The target is a sulfurtransferase from Moraxellaceae.

Target sequence: MPIEIPTVDSDGHLINHLEWTPEVAHLLAAHDDLVLTEVHLQVLFAMRIFYQRFEHAPATRPLIKFLLQSIGPEMTNAHLMALFNTGLVARTLARLSGLPKPANCL

Starting minibinder, 93 residues: PSLFELLADFFEKLGETYSAPEVADMMSKMFDVVDDRTEAIFEDLIEEAKKNGEDAKEIERLYKRTMRDLWQYEDDLYEEVDKRIKKLEKKRQ

Modelled complex:
């Protein structure tokens, strides 16, 4: 039986972040013609660790600071843009890691 | 024009010479300075209040709100500049 994508909002973010698995991540990325590798998954797992600790998806600057400390010095904005084929790293990484949008209104 | 538009125009013009990832890294270097100095100001204000035996709770709330708004402004700018640079790249083909 094929794995079905859990419910997503109009922008492609999972409604329930607890339904995320690596298999769901592959399906979400396939919508953008992105094939996830172990390097991608390492980043997505780190995003979920951030969310478990801080209870929100990070904006780009705190996201990069967290990844530099948790993974390594190669985690620059340019590197992440190339790795995920995106111009807005924070939104794309939140979506692929099953988290809500990082831009949280007051 | 707004400050946002002036900054977007500046980084878009850099996109005439540099790639979108390179411009985003340049933006990140500028934002590092802005973020660090903003945080340092709040840390000094909190330390001063504690030295004076004052409650720093309101300063800490303003710190969190200011940084959240600053990071959102930065993300809005990243997105706008990326859109403009990709538009330039299409015209050059």
């Amino acid at each position: 039986m094929p794995i079905e994508i859990p419910t997503v909002d109009s922008d492609g973010h999972l409604i329930n972040h607890l339904e995320w698995t690596p298999e769901v991540a592959h399906l979400l990325a396939a919508h953008d013609d992105l094939v996830l590798t172990e390097v991608h998954l390492q980043v997505l797992f780190a995003m979920r660790i951030f969310y478990q600790r801080f209870e929100h998806a990070p904006a780009t600057r705190p996201l990069i600071k967290f990844l530099l400390q948790s993974i390594g010095p190669e985690m620059t904005n340019a590197h992440l843009m190339a790795l995920f084929n995106t111009g807005l790293v924070a939104r794309t990484l939140a979506r692929l890691s099953g988290l809500p949008k990082p831009a949280n209104c007051l | 024009p707004s400050l946002f538009e002036l900054l977007a125009d500046f980084f878009e013009k850099l996109g005439e010479t540099y790639s979108a990832p390179e411009v985003a890294d340049m933006m990140s270097k500028m934002f590092d300075v802005v973020d660090d100095r903003t945080e340092a100001i709040f840390e000094d204000l909190i330390e001063e209040a504690k030295k004076n035996g004052e409650d720093a709770k309101e300063i800490e709330r303003l710190y969190k709100r200011t940084m959240r708004d600053l990071w959102q402004y930065e993300d809005d700018l990243y997105e706008e500049v990326d859109k403009r640079i990709k538009k330039l790249e299409k015209k050059r083909q």

All structures and binding outcomes here are computed predictions, with no experimental measurements behind them.

## Variant 1: Y78F

In the Y78F variant, predicted recognition of the target is poorer. Y78, on the binder's third helix, rests against the target's T60 and R61, while phenylalanine keeps only the T60 contact. The two side chains differ by just a hydroxyl, so that group may help seat the ring on this polar patch. The starting design remains the incumbent, the best design so far.

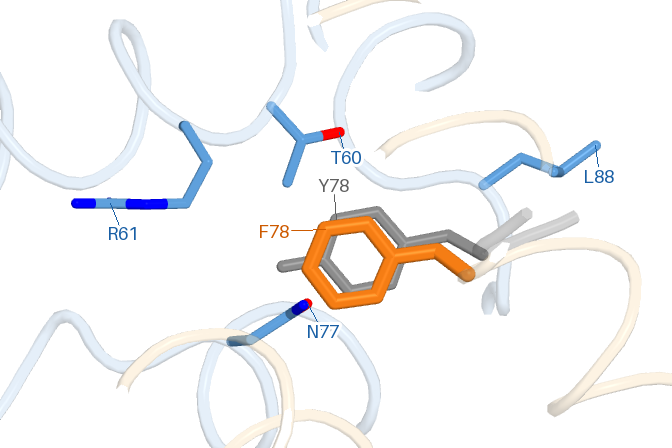
Y78F beside target residues T60, R61, N77 and L88, with the old side chain in gray, the new one in orange and the target's residues in blue. Here and below, any dashes link polar atoms that lie close in one sampled model; only those that persist from model to model count as bonds in the text.

## Variant 2: P21E

For P21E, predicted binding shows no real movement either way. Proline on the binder's second helix lies against the target's A78 and M81, and glutamate does the same. The position seems to tolerate quite different side chains, but with nothing gained, the incumbent keeps its proline.

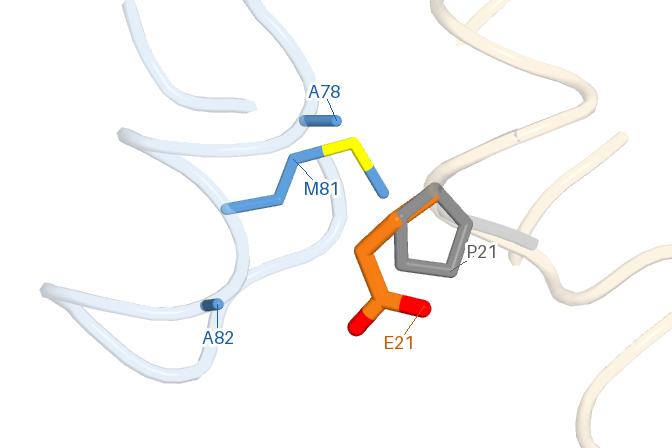
P21E with target residues A78, M81 and A82.

## Variant 3: Y78E

Under Y78E, modelled affinity for the target goes down sharply. Tyrosine's ring sits against the target's T60 and R61, but with glutamate the binder can no longer be placed reliably. An acid near an arginine sounds attractive, yet charge is apparently no replacement for a broad aromatic surface here.

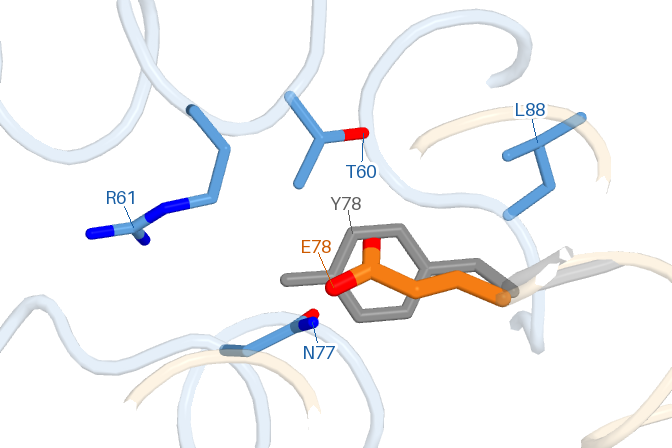
Y78E laid onto the incumbent's pose, with target residues T60, R61, N77 and L88.

## Variant 4: E79K

The E79K substitution greatly reduces predicted affinity for the target. E79, on the binder's third helix, leans on the target's L88 and forms a salt bridge with its R91. The lysine variant has no dependable bound structure to inspect. A likely cause is the charge reversal, which would turn attraction to R91 into repulsion.

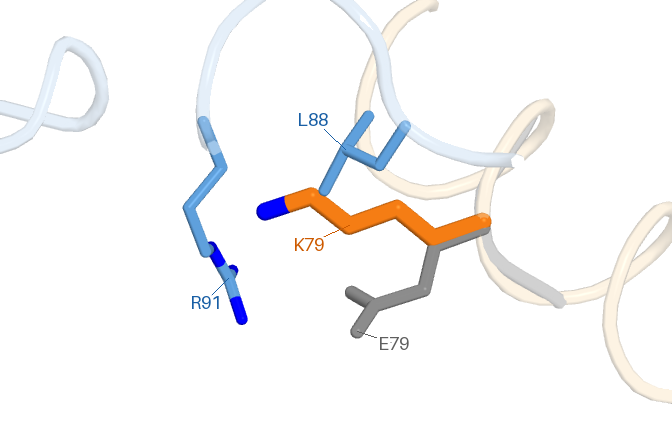
E79K laid onto the incumbent's pose, with target residues L88 and R91.

## Variant 5: Q72Y

With Q72Y, the binder is predicted to recognize the target less well. Glutamine on the third helix only grazes A103 and N104 in a target loop, whereas tyrosine makes fuller contact with N104. The contacts do not explain the decline, though they do show that a closer fit at one spot need not improve the whole design.

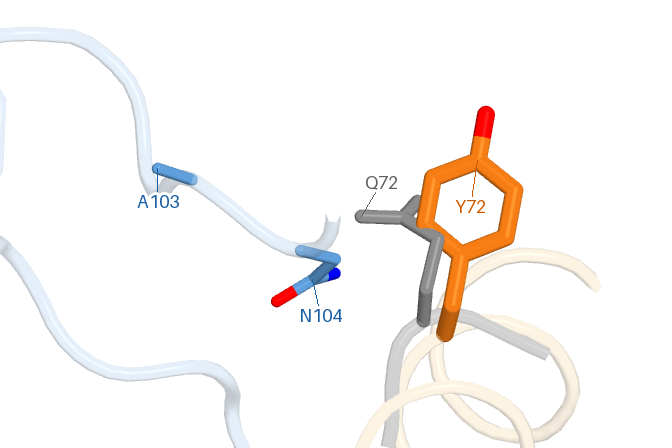
Q72Y near target residues A103 and N104.

## Variant 6: Y78D

For Y78D, the direction of predicted binding is steeply downward. Where tyrosine lies against the target's T60 and R61, aspartate leaves the binder's placement uncertain. This echoes the glutamate result and suggests that an acid of either length cannot supply the packing that the ring provides.

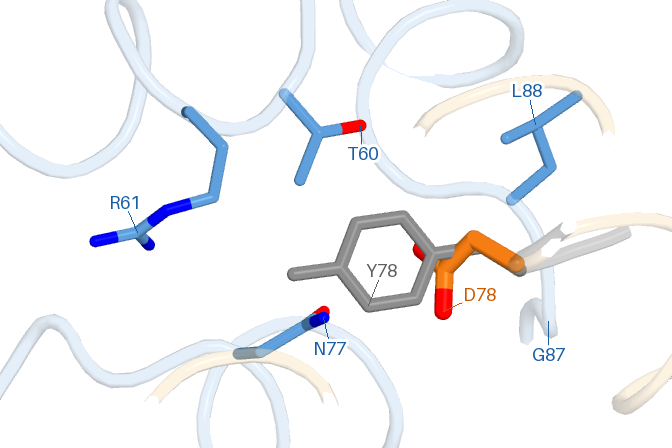
Y78D superimposed on the incumbent's pose, with target residues T60, R61, N77, G87 and L88.

## Variant 7: E74D

Under E74D, computed affinity goes down. E74, on the binder's third helix, just brushes the target's R61, and aspartate sits more fully against it. The charge is unchanged and the contact is closer, so the reason for the loss is not evident. The incumbent retains glutamate.

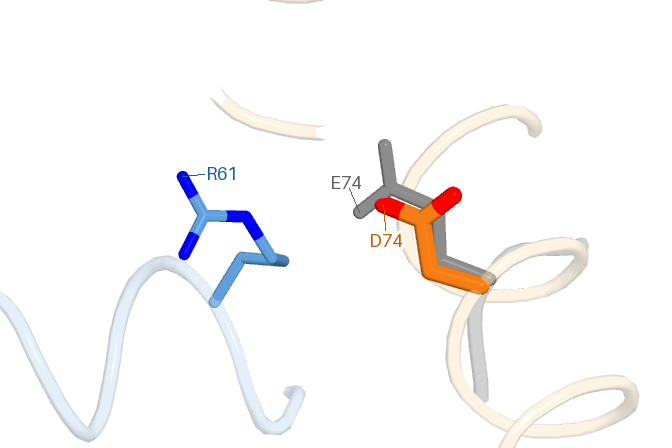
E74D beside target residue R61.

## Variant 8: W71Y

The W71Y substitution enhances predicted affinity for the target. Tryptophan on the binder's third helix covers the target's R61 and P62. Tyrosine preserves those contacts and also reaches the target's A59. Its smaller ring may fit more comfortably where this target loop runs into a helix, while still offering a flat face to arginine and proline. This variant becomes the incumbent, and Y71 is carried forward.

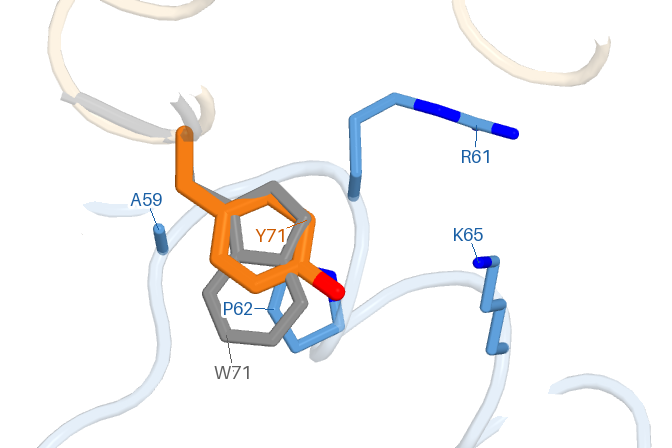
W71Y with target residues A59, R61, P62 and K65.

## Variant 9: Y78H

In the Y78H variant, modelled recognition of the target is far poorer. In the new incumbent, Y78 rests on the target's T60; with histidine, no trustworthy arrangement of the complex emerges. Histidine is aromatic but smaller and more polar than tyrosine. Together with the phenylalanine and acid variants, it suggests that both tyrosine's ring size and its hydroxyl matter.

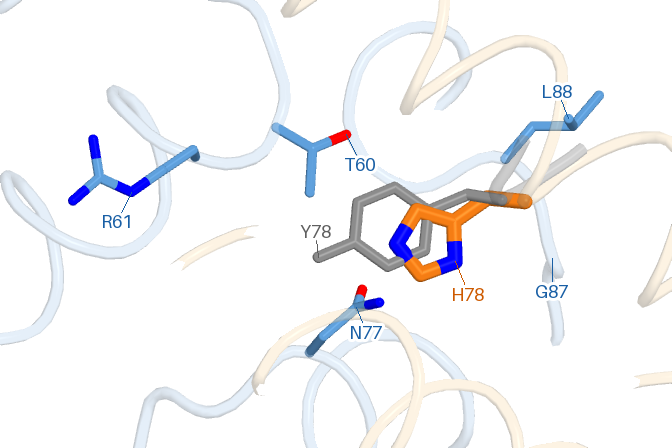
Y78H with target residues T60, R61, N77, G87 and L88.

## Variant 10: D82E

With D82E, predicted binding moves downward. Either acid at this third-helix position contacts G87 in a target loop. Elsewhere, however, the binder's Y71 loses touch with target A59, and the binder's D75 with target L88. Glutamate may shift the helix a little without finding any new partner to compensate. Aspartate stays in the incumbent.

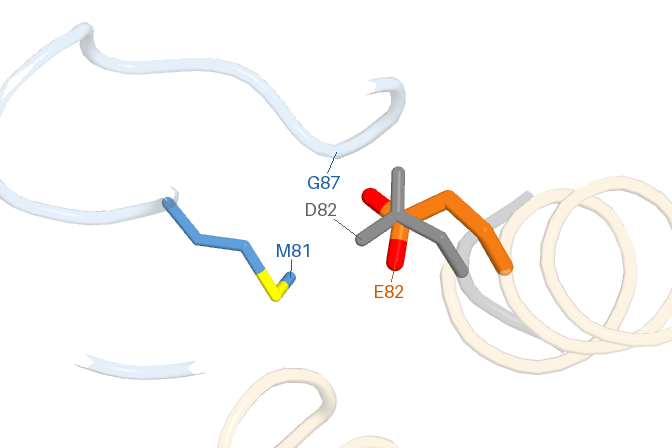
D82E near target residues M81 and G87.

## Variant 11: A20L

Under A20L, predicted affinity falls. Alanine on the binder's second helix hardly reaches the target's M81, and leucine settles against it, an ordinarily favorable hydrophobic pairing. The effects extend to the binder's third helix: Y78 gains a hydrogen bond to target N77, and D82 picks up contact with target L88 as D75 loses it. The added bulk may alter how the binder sits, but these contacts give no clear reason for the decline.

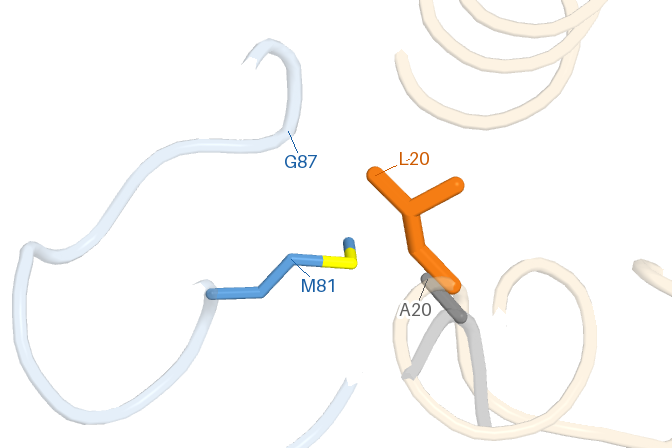
A20L near target residues M81 and G87.

## Variant 12: E79K with Y71 in place

The E79K substitution, now made in the Y71 incumbent, again greatly reduces computed affinity. Glutamate still contacts the target's L88 and pairs with its R91, and lysine again leaves the bound structure in doubt. The same result in both backgrounds strengthens the inference that a positive charge is unwelcome opposite R91.

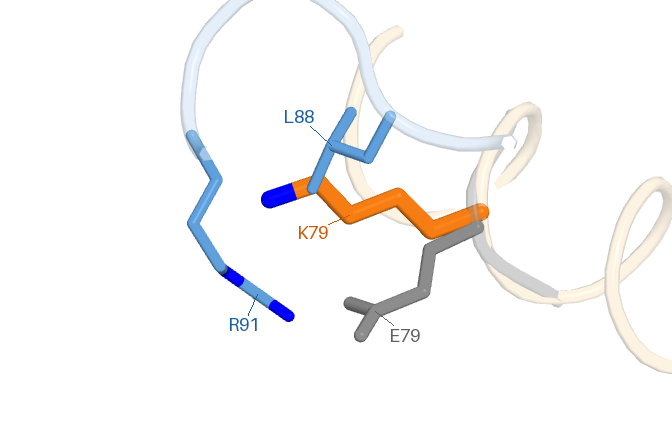
E79K laid onto the Y71 incumbent's pose, with target residues L88 and R91.

## Variant 13: D75Y

In the D75Y variant, predicted recognition of the target is much poorer. D75, on the binder's third helix, hydrogen bonds to both the backbone and the side chain of the target's T60, and it also touches target L88. The tyrosine variant cannot be positioned with confidence. A compact carboxylate is well suited to accepting these bonds, and a bulky ring probably cannot reproduce them in the same space.

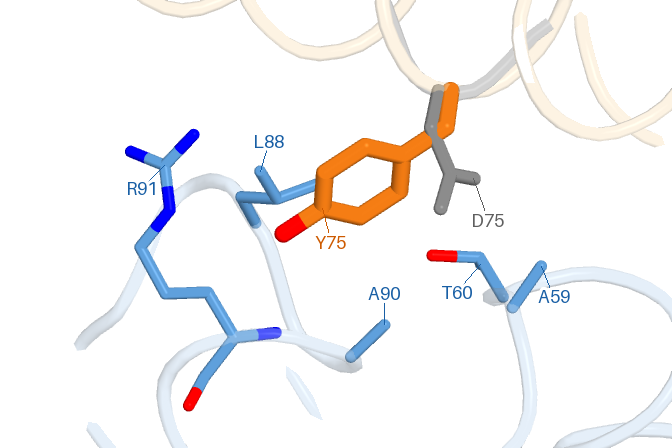
D75Y superimposed on the incumbent's pose, with target residues A59, T60, L88, A90 and R91.

## Variant 14: D25Q

For D25Q, predicted binding takes a large step down. Aspartate on the binder's second helix sits against the target's A78 and hydrogen bonds to its backbone. Glutamine keeps the contact without the bond, and the binder's D75 also parts from target L88. The substitution removes a negative charge and lengthens the side chain at once, so the missing bond may not be the real cause.

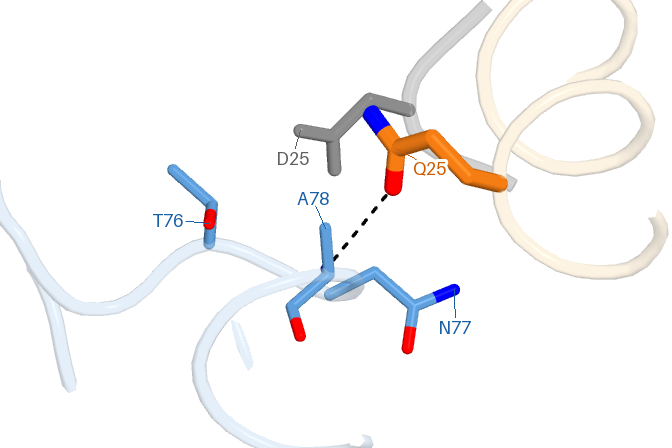
D25Q with target residues T76, N77 and A78.

## Variant 15: S28D

Under S28D, modelled affinity for the target goes up. Serine on the binder's second helix hydrogen bonds to the target's N77. Aspartate keeps that bond, fits more closely against N77 and adds a salt bridge to the target's R61. The gain plausibly comes from complementing the arginine's charge while still doing serine's job. The new incumbent carries both S28D and W71Y.

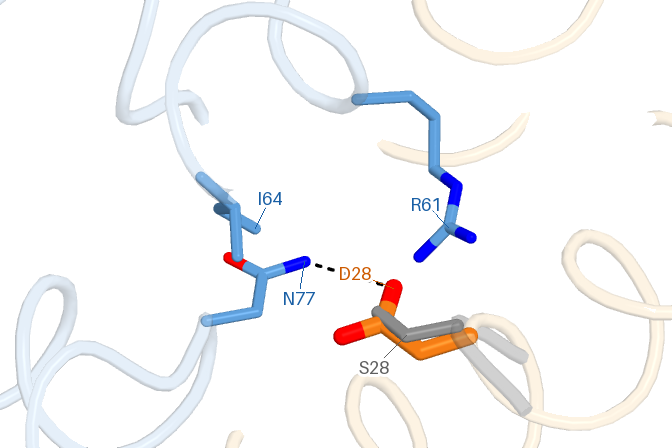
S28D with target residues R61, I64 and N77.

## Variant 16: E74H

The E74H substitution is roughly neutral for predicted affinity. Histidine lies against the target's R61, which glutamate only skims, while the binder's Y71 loses its contact with target A59. These changes may offset each other, or neither may matter much. A negative charge does not appear essential at this position, but the incumbent is unchanged.

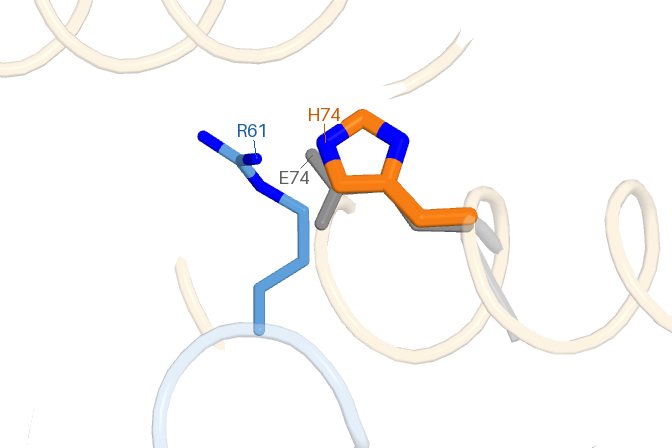
E74H beside target residue R61.

## Variant 17: A20V

In the A20V variant, predicted recognition of the target is essentially intact. Alanine makes glancing contact with the target's M81, and valine only brushes M81 and G87, perhaps staying peripheral enough to avoid leucine's penalty. The binder's Y71 loses contact with target A59, and its D25 loses the hydrogen bond to the backbone of target A78. Neither interaction therefore looks indispensable in this background. Alanine stays in the incumbent.

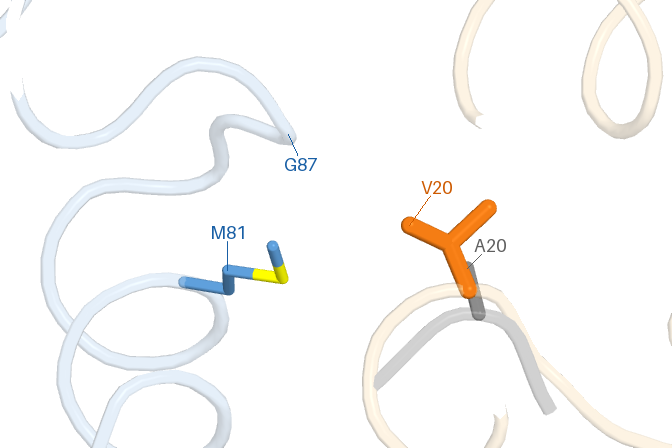
A20V near target residues M81 and G87.

## Variant 18: D82Y

With D82Y, predicted binding moves upward. Aspartate contacts only the target's G87, whereas tyrosine spreads across M81, T86 and G87. A broad ring seems to suit this uncharged surface, covering ground that neither aspartate nor glutamate does. Elsewhere, the binder's E74 closes in on target R61, and its D25 gives up the hydrogen bond to the backbone of target A78. This variant becomes the incumbent.

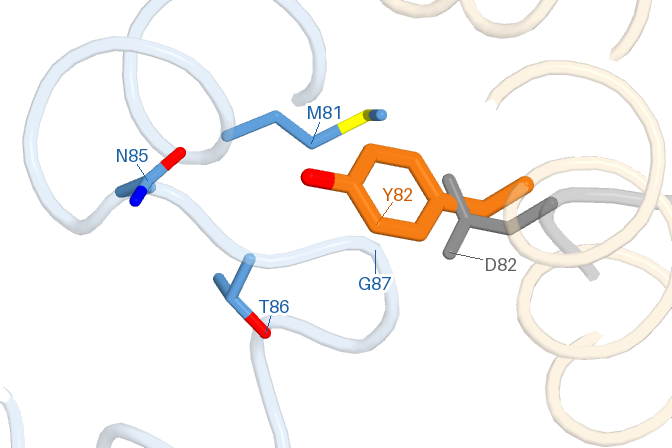
D82Y with target residues M81, N85, T86 and G87.

## What this target wants

The best design overall combines S28D, W71Y and D82Y. Its predicted binding is far better than that of the starting design, and its interface is modelled with confidence.

Final sequence: PSLFELLADFFEKLGETYSAPEVADMMDKMFDVVDDRTEAIFEDLIEEAKKNGEDAKEIERLYKRTMRDLYQYEDDLYEEVYKRIKKLEKKRQ

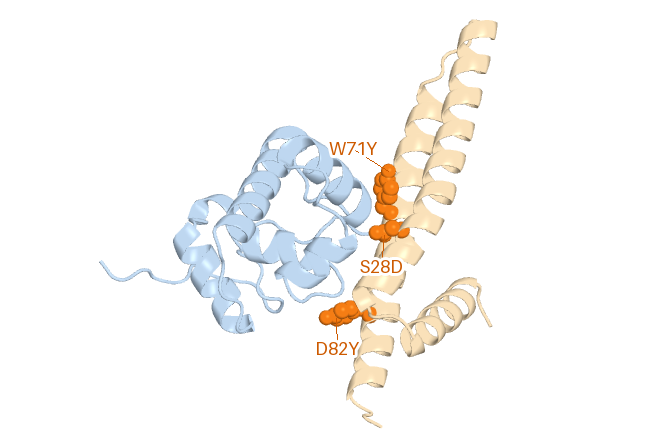
The whole final complex, with the target in pale blue, the binder in pale orange and the side chains changed by S28D, W71Y and D82Y as orange spheres.

The predictions favor a binder that surrounds the target's R61 with acids and aromatic rings. In the final model, the binder's D28, D32, D35 and E74 form salt bridges with it, while F31, Y71 and Y78 lie against it. Aspartate at binder position 28 also preserves the hydrogen bond to target N77. Position 74 accepts histidine about as well as glutamate, though aspartate fares worse. The binder's F31, D32 and D35 were never varied, so their importance is inferred from the structure alone.

Along the binder's third helix, the predictions favor tyrosine at 71 against target R61 and P62, aspartate at 75 to hydrogen bond with target T60, and tyrosine at 78 over that same threonine. They also favor glutamate at 79 opposite target R91, and tyrosine at 82 across target M81, T86 and G87. On the second helix, the binder's P21 and A24 meet target A78 and M81, respectively. Aspartate is strongly preferred to glutamine at 25, even though its backbone hydrogen bond is absent from the best design.

The largest predicted losses come from reversing the charge at binder position 79, putting an acid or histidine at 78, placing tyrosine at 75 or swapping in glutamine at 25. Phenylalanine at 78 and glutamate at 82 are also disfavored. Extra contact alone is an unreliable guide: leucine at 20 and tyrosine at 72 both sit more fully against the target, and both lower predicted affinity.